# Designing a nanobody against an ArsR-type domain

The target is an HTH arsR-type domain-containing protein from Actinomycetes.

Target sequence: MNSEELLALLSAVGHAQRLRVIGELADGRLYVSELARRLGMSRPLLYMHLDRLEKAGLVVGRLELSEDGKALKYFELAPFELKLNVATVLAALQEDRSGAAPSEETGDVGGAVEPPSAKGPNDPRGTRT

Starting nanobody, numbered sequentially along the chain: QVQLVESGGGSVQAGGSLRLSCAASGNTDSIEIMGWFRQAPGKEREGVAALLTDSGSTYYADSVKGRFTVSLDNAKNTVYLQMNSLKPEDTALYYCAAALRLGPPPPGKGDGMNYWGQGTQVTVSA

Folding the sequences together gives this model.
């Protein structure tokens, strides 16, 4: 996980109202109407918080057709776990460098062929910019 | 500290339009959400529209969707509410509000807004 992805996740959970949304969904899915009622939250604000949580992958919204043909939306938690410490931060910053050695290649007299990558067999570097 | 000042309220006949402005000043870089709320006489305050400052994404109450548009001018730190096809039911005191990215937790239930403007009156006559 790079620093951009870590910041997106931290930004999504870094609001008291979004923590309360997560708390209400802990015991199962809820329709938006029930979630708004439990939180005492206006629909525009609830949709905003849900959208931010969904974009971070913390909740999933689904549409359901009621018996009378109305579309009803409900949300449920997506599985997630965040372990946050110094090691997590350093790993994210190192991921931003995308396999380049921090020791800098400029001026090194090594002259050696590039060593084999120490990356795992499925390197996500495909989106490197 | 953030200060919010609304303007643009007034009287209009049903079917008319108004544009409200909310100028934000102070520590505006910390604002995550700008919102518009309204309170009619004898009713509780309700959320009308909200905007995320980082993406510009907008959200609306069902009662105003398609008629109202919220927008942000970052250069002026000003959020607008364009209100079209106004109805007598839209008569209310309109408030601008802001929520911080990492503000203190709000008490209990609610919309979680940290700062409120003084309000601007909108009156729609039949």
């Amino acid at each position: 996980m790079n620093s951009e992805e870590l910041l997106a996740l931290l930004s999504a959970v870094g609001h008291a109202q979004r923590l309360r949304v997560i708390g209400e969904l802990a015991d199962g899915r809820l329709y938006v109407s029930e979630l708004a009622r439990r939180l005492g939250m206006s629909r525009p604000l609830l949709y905003m918080h849900l959208d931010r949580l969904e974009k971070a992958g913390l909740v999933v919204g689904r549409l359901e057709l009621s018996e009378d043909g109305k579309a009803l939306k409900y949300f449920e938690l997506a599985p997630f776990e965040l372990k946050l410490n110094v090691a997590t931060v350093l790993a994210a910053l190192q991921e931003d460098r995308s396999g380049a050695a921090p020791s800098e290649e400029t001026g090194d007299v090594g002259g050696a062929v590039e060593p084999p990558s120490a990356k795992g067999p499925n390197d996500p570097r495909g989106t490197r910019t | 500290q953030v200060q919010l000042v609304e303007s643009g309220g007034g009287s209009v006949q049903a079917g008319g339009s108004l544009r409200l402005s909310c100028a934000a000043s102070g520590n505006t870089d910390s604002i995550e959400i700008m919102g518009w709320f309204r309170q009619a006489p004898g009713k509780e305050r309700e959320g009308v529209a909200a905007l995320l400052t980082d993406s510009g994404s907008t959200y609306y109450a069902d009662s105003v969707k398609g008629r109202f548009t919220v927008s942000l001018d970052n250069a002026k730190n000003t959020v607008y509410l364009q209100m079209n096809s106004l109805k007598p039911e839209d008569t209310a005191l309109y408030y601008c509000a802001a929520a911080l990215r990492l503000g203190p937790p709000p008490p209990g239930k609610g919309d979680g807004m940290n700062y409120w403007g003084q309000g601007t009156q909108v009156t729609v006559s039949a």

None of these binders has been made or tested, and every structure and outcome is a computed prediction.

## 1. What does L52I+K109G do?

The pair is predicted to diminish binding, so the starting nanobody remains the template. In CDR2, I52 touches the target's M48 and R52 as leucine did, but nearby D54 loses its salt bridge to that arginine. In CDR3, glycine trades the lysine's packing against target R38 and L39 for backbone hydrogen bonds to Q17 and R20. Either replacement could be responsible.

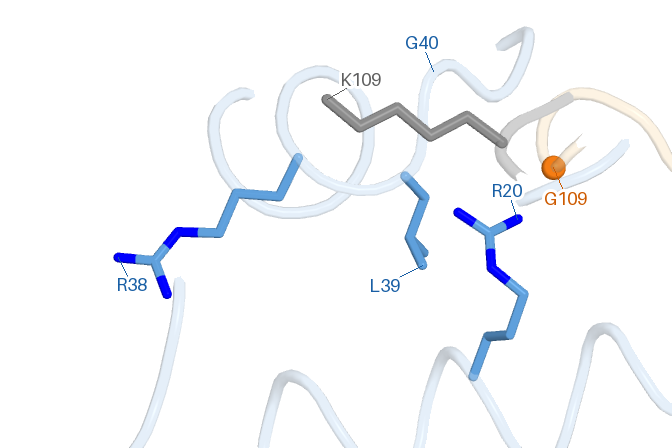
K109G beside target R20, R38, L39 and G40, with the old side chain in gray, the new one in orange and target residues in blue. Each close-up shows one of several predicted models, with close polar atoms joined by dashes; the description keeps to bonds found in a majority of the models.

## 2. How does K109E fare?

Predicted affinity is about the same, and the template stays. Glutamate reverses the charge and gives up the packing against target R38 and L39, only grazing Q17 and R20. Binder G108 also loses its backbone hydrogen bond to R20. Neither contact appears essential.

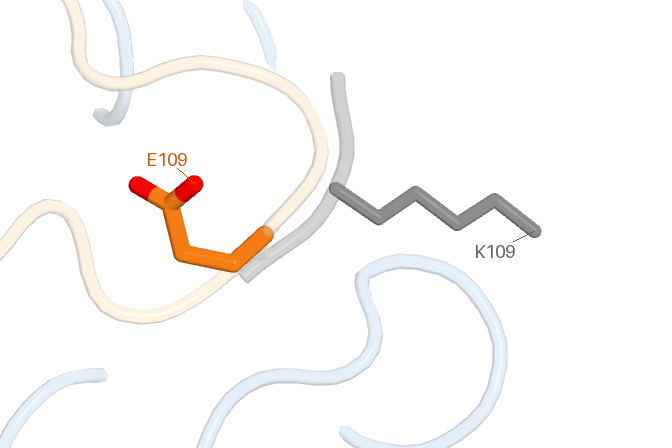
K109E, with the old binder laid onto the new pose and no target residue close enough to draw.

## 3. What comes of Y59H+L102Y?

This candidate is expected to help and becomes the template. The smaller histidine in CDR2 still rests against target P44, Y47 and M48, but lacks the tyrosine's packing and hydrogen bond with D51. Position 102 in CDR3 has no lasting contact before or after. Elsewhere, binder A50 gains contact with target M48, and binder M113 with L45. Closer nonpolar packing may explain the gain, though neither replacement can be credited alone.

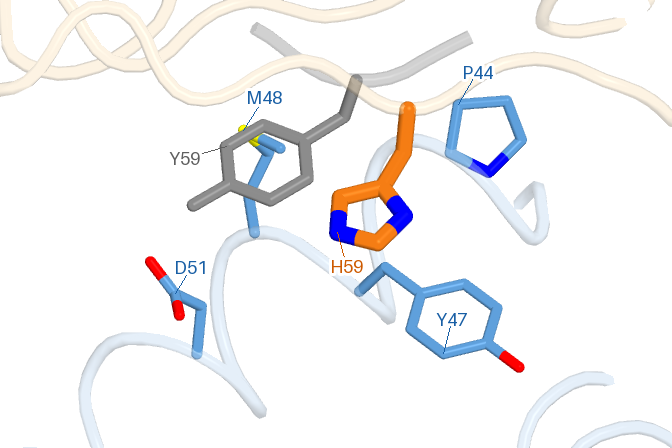
Y59H with target P44, Y47, M48 and D51.

## 4. What happens with A50L?

Predicted affinity is much lower, and A50L is dropped. This CDR2 position faces the target's P44, L45 and M48, and leucine touches the same residues as alanine. Binder D111, meanwhile, loses its hydrogen bond to the backbone of target S42. A nonpolar patch should suit leucine chemically, so the likely trouble is lack of room.

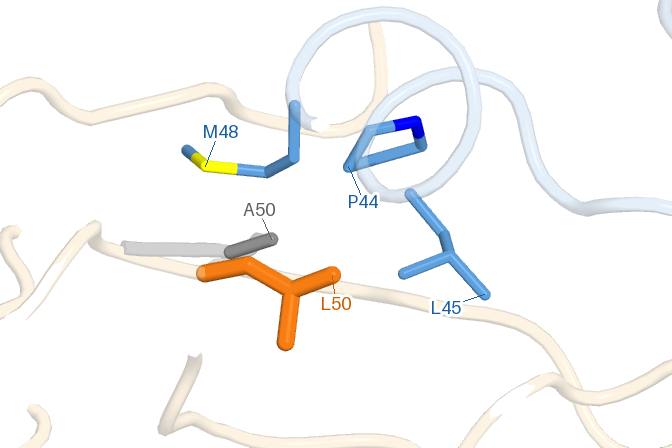
A50L with target P44, L45 and M48.

## 5. And A50V?

Valine is expected to hurt, so the template keeps alanine. V50 touches target P44 and M48 but no longer L45, and binder D62 loses a salt bridge to target R43. Valine branches right beside the backbone, which may keep the two surfaces from settling together.

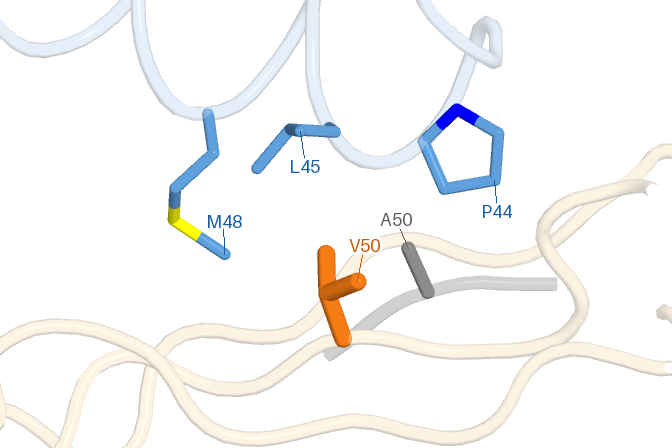
A50V with target P44, L45 and M48.

## 6. What is the effect of H59Y+P107S?

The combination is predicted to destabilize the complex and is set aside. Tyrosine regains its packing and hydrogen bond with target D51, while binder A50 loses target M48 and the binder's D62 parts from R43. Position 107 in CDR3 makes no stable contact either way, although removing proline could loosen the loop. This fits a preference for histidine at 59 without isolating it.

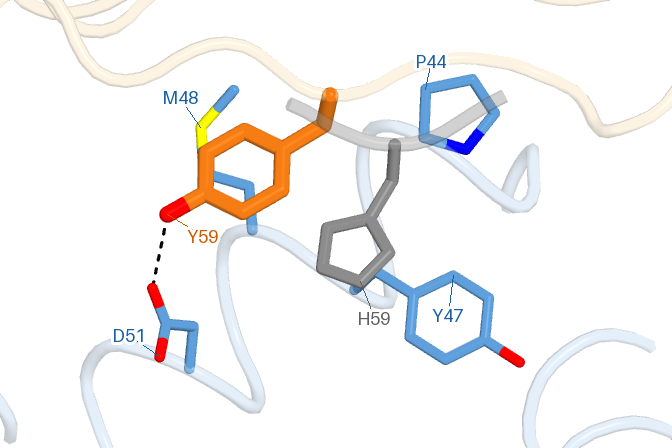
H59Y with target P44, Y47, M48 and D51.

## 7. How does H59F+M113F compare?

It is far inferior by the score, leaving the template unchanged. F59 keeps target P44 and Y47 but exchanges M48 for R43. In CDR3, F113 lies against target L45 as methionine did. The nanobody shifts, and its D111 loses the hydrogen bond to the target's S42 backbone. Either ring might fit poorly, as one is larger than histidine and the other stiffer than methionine.

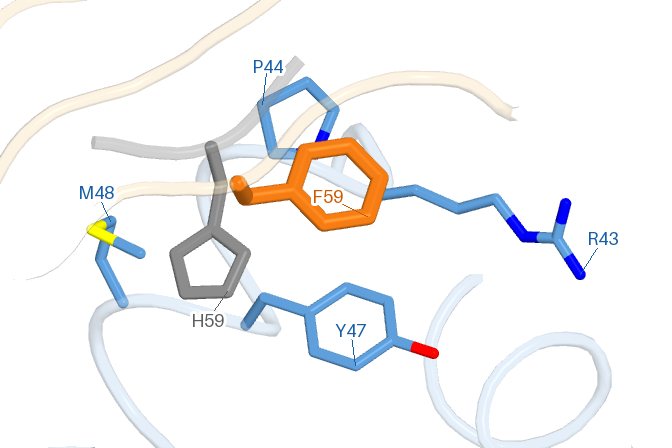
H59F with target R43, P44, Y47 and M48.

## 8. What does A99V bring?

A99V is predicted to boost binding and joins the template. Alanine at this CDR3 position had no persistent contact, whereas valine just reaches target H15 and L45. The binding pose moves, bringing framework F37 against target S42. Valine may fill a small gap or reposition the loop. Binder D111 again loses its hydrogen bond to the S42 backbone, so that loss alone is a poor explanation for the earlier setbacks.

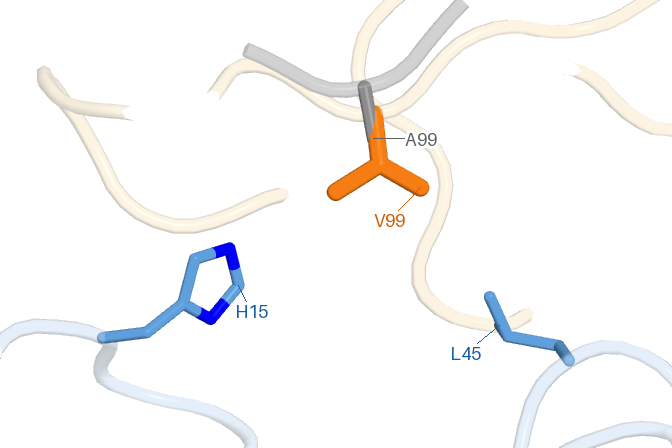
A99V with target H15 and L45.

## 9. Where does A50Y lead?

Predicted affinity falls sharply, and the replacement is discarded. Alanine touches target P44 and M48 in this template, and tyrosine adds L45 and a hydrogen bond to S42. But the nanobody is displaced, and its L52 loses contact with target D51. As with leucine, the added bulk probably crowds a tight spot.

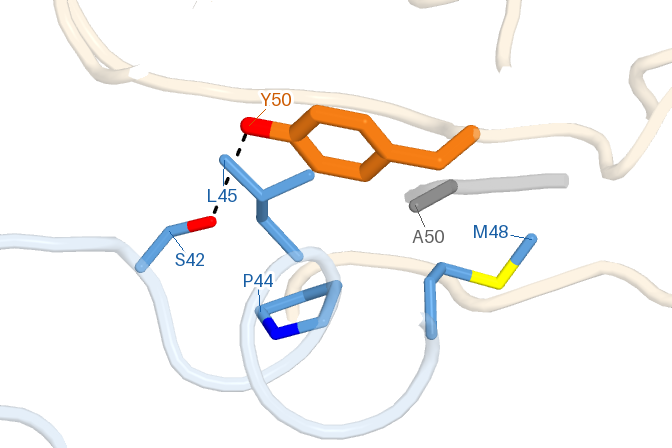
A50Y with target S42, P44, L45 and M48.

## 10. What about L100Y+P106L?

Together these CDR3 replacements are expected to hurt, and neither is kept. Y100 preserves the backbone hydrogen bond to target H15, and L106 sits against target Q17 as proline did. The pose changes, but the contacts do not explain the decline.

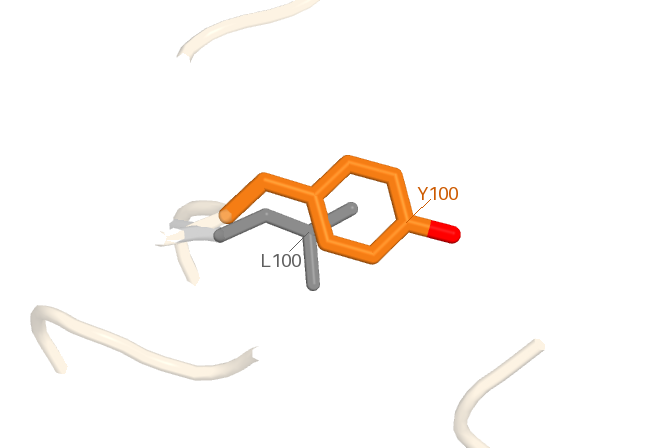
L100Y, with no target residue near enough to show.

## 11. How does A50G turn out?

Glycine is predicted to diminish binding, so alanine stays. Without its methyl group, position 50 only skims target P44 and M48, and binder F37 loses contact with target S42. With leucine, valine and tyrosine also faring worse, the inference is that this spot needs filling but has room for little more than a methyl group.

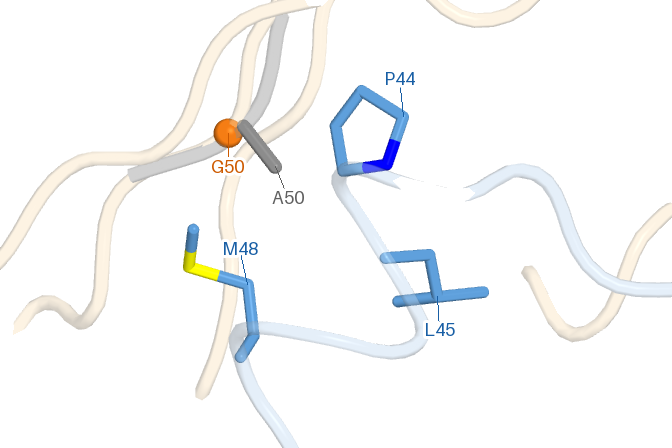
A50G with target P44, L45 and M48.

## 12. What changes with G112N?

Predicted affinity hardly moves, and the template holds. Glycine in CDR3 only brushed target Q17 and L45. Asparagine hydrogen-bonds to Q17 and the G40 backbone, and packs against M41. As the nanobody shifts, however, its F37 leaves target S42 and its P106 leaves Q17. Gains and losses may cancel, especially since polar groups must shed water to form new bonds.

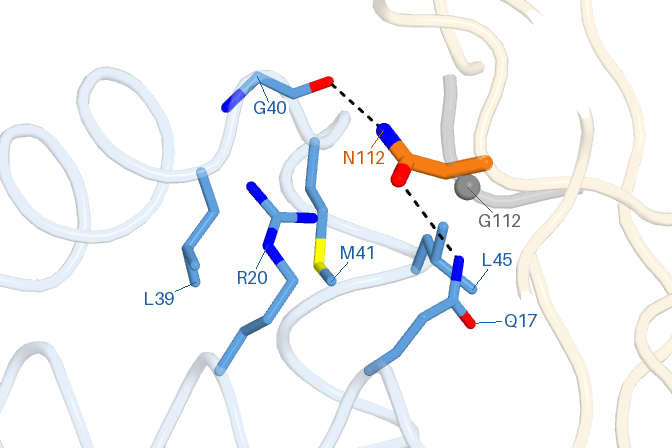
G112N with target Q17, R20, L39, G40, M41 and L45.

## 13. Does Y102S make a difference?

The candidate is about level by the score and is not adopted. Tyrosine makes only glancing contact with target S11, and serine does the same with G14 and H15. Losing a whole ring at so little cost suggests that this position lies at the fringe of the interface.

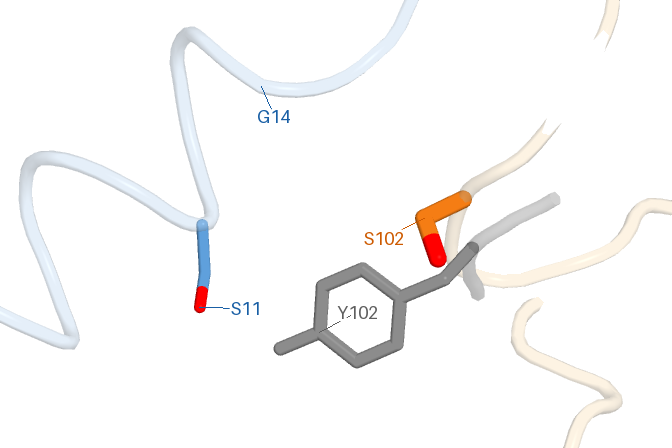
Y102S with target S11 and G14.

## 14. What follows from L100Q?

The complex is predicted to be about as stable, so leucine remains. The pose adjusts and binder P105 meets target A16, while Q100 retains the hydrogen bond to target H15. That bond uses the binder's backbone, which may be why a polar side chain serves as well as a nonpolar one.

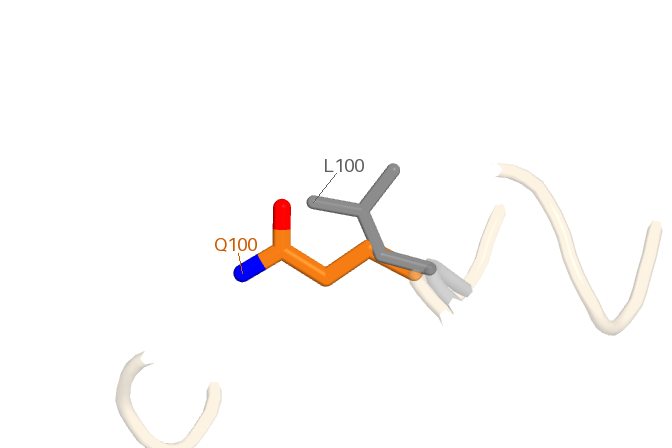
L100Q, with no target residue within drawing range.

## 15. How does S57F perform?

Predicted affinity is higher, and S57F enters the template. Serine in CDR2 scarcely reached target M48 and D51, while phenylalanine packs against both. Methionine is a good partner for an aromatic ring, and covering more of it plausibly accounts for the gain. Unlike position 50, this site seems to have space to spare.

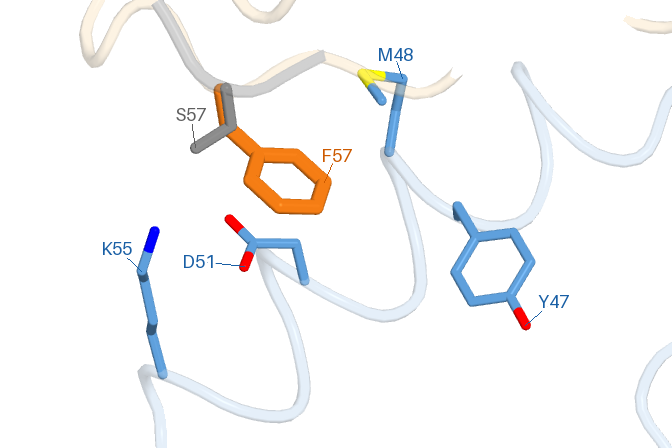
S57F with target Y47, M48, D51 and K55.

## 16. What does Y102F do?

It is expected neither to help nor to hurt, and the template keeps tyrosine. The faint contacts with target S11 and G14 disappear along with the hydroxyl, and binder P105 picks up target A16. Like serine before it, phenylalanine suggests that little depends on this side chain.

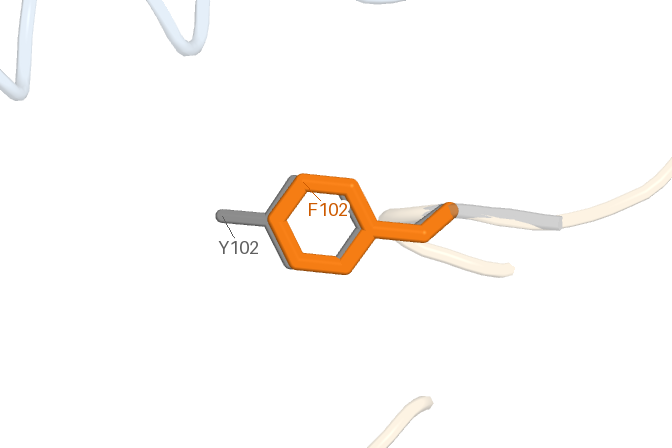
Y102F, with the old binder overlaid on the new pose and no target residue close enough to draw.

## 17. What is the result of D111A?

Predicted binding is essentially unchanged, and the template stands. Aspartate and alanine both make only marginal contact with target G40, M41 and L45. D111 hydrogen-bonded to target S42 in the starting design, but no longer does in this template, so removing its carboxylate probably sacrifices little.

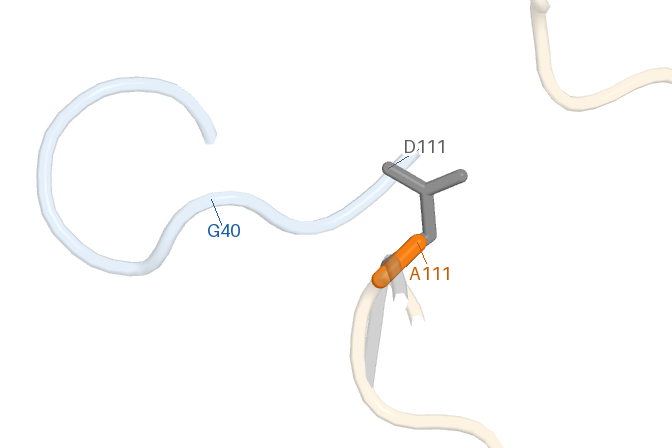
D111A with target G40.

## What does this target want from a binder?

The best design is candidate 15, which carries S57F+Y59H+A99V+L102Y. Its predicted affinity is much higher than that of the starting nanobody, and its interface is modelled with confidence.

Final sequence: QVQLVESGGGSVQAGGSLRLSCAASGNTDSIEIMGWFRQAPGKEREGVAALLTDSGFTHYADSVKGRFTVSLDNAKNTVYLQMNSLKPEDTALYYCAAVLRYGPPPPGKGDGMNYWGQGTQVTVSA

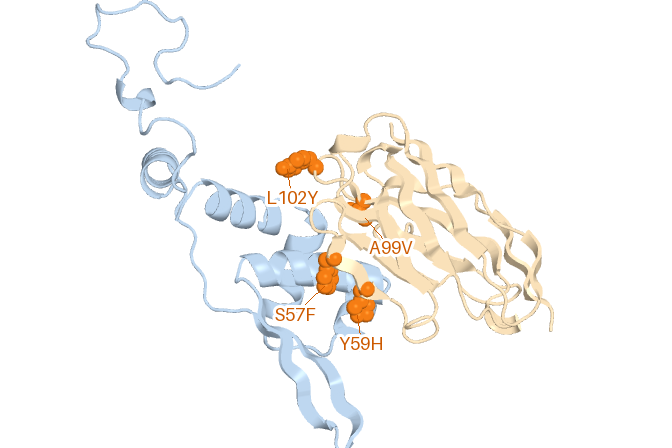
The final complex, with the target in pale blue, the binder in pale orange and side chains that differ from the start as orange spheres.

The predictions favor well-fitted, mostly nonpolar packing along the target helix bearing P44, L45, Y47 and M48. Binder I33, A50, L52, F57, H59 and M113 cover this face, with F37 against target S42. Position 50 prefers alanine to everything else tried, 57 benefits from an aromatic ring, and 99 does better with valine than alanine. Histidine appears to suit 59, though it was only ever changed alongside another residue.

Around this core, binder E32 forms salt bridges with target R18 and R52, and binder D54 with that same R52. Acidic side chains are a natural match there, although no alternatives were tried. In CDR3, L100 holds target H15 through its backbone and P106 rests on target Q17. Positions 100, 102, 109, 111 and 112 each tolerate a change of chemistry with little predicted effect.

Above all, the predictions argue against bulk at position 50. They also disfavor the paired phenylalanines at 59 and 113, and give little reason to chase hydrogen bonds at the expense of existing packing.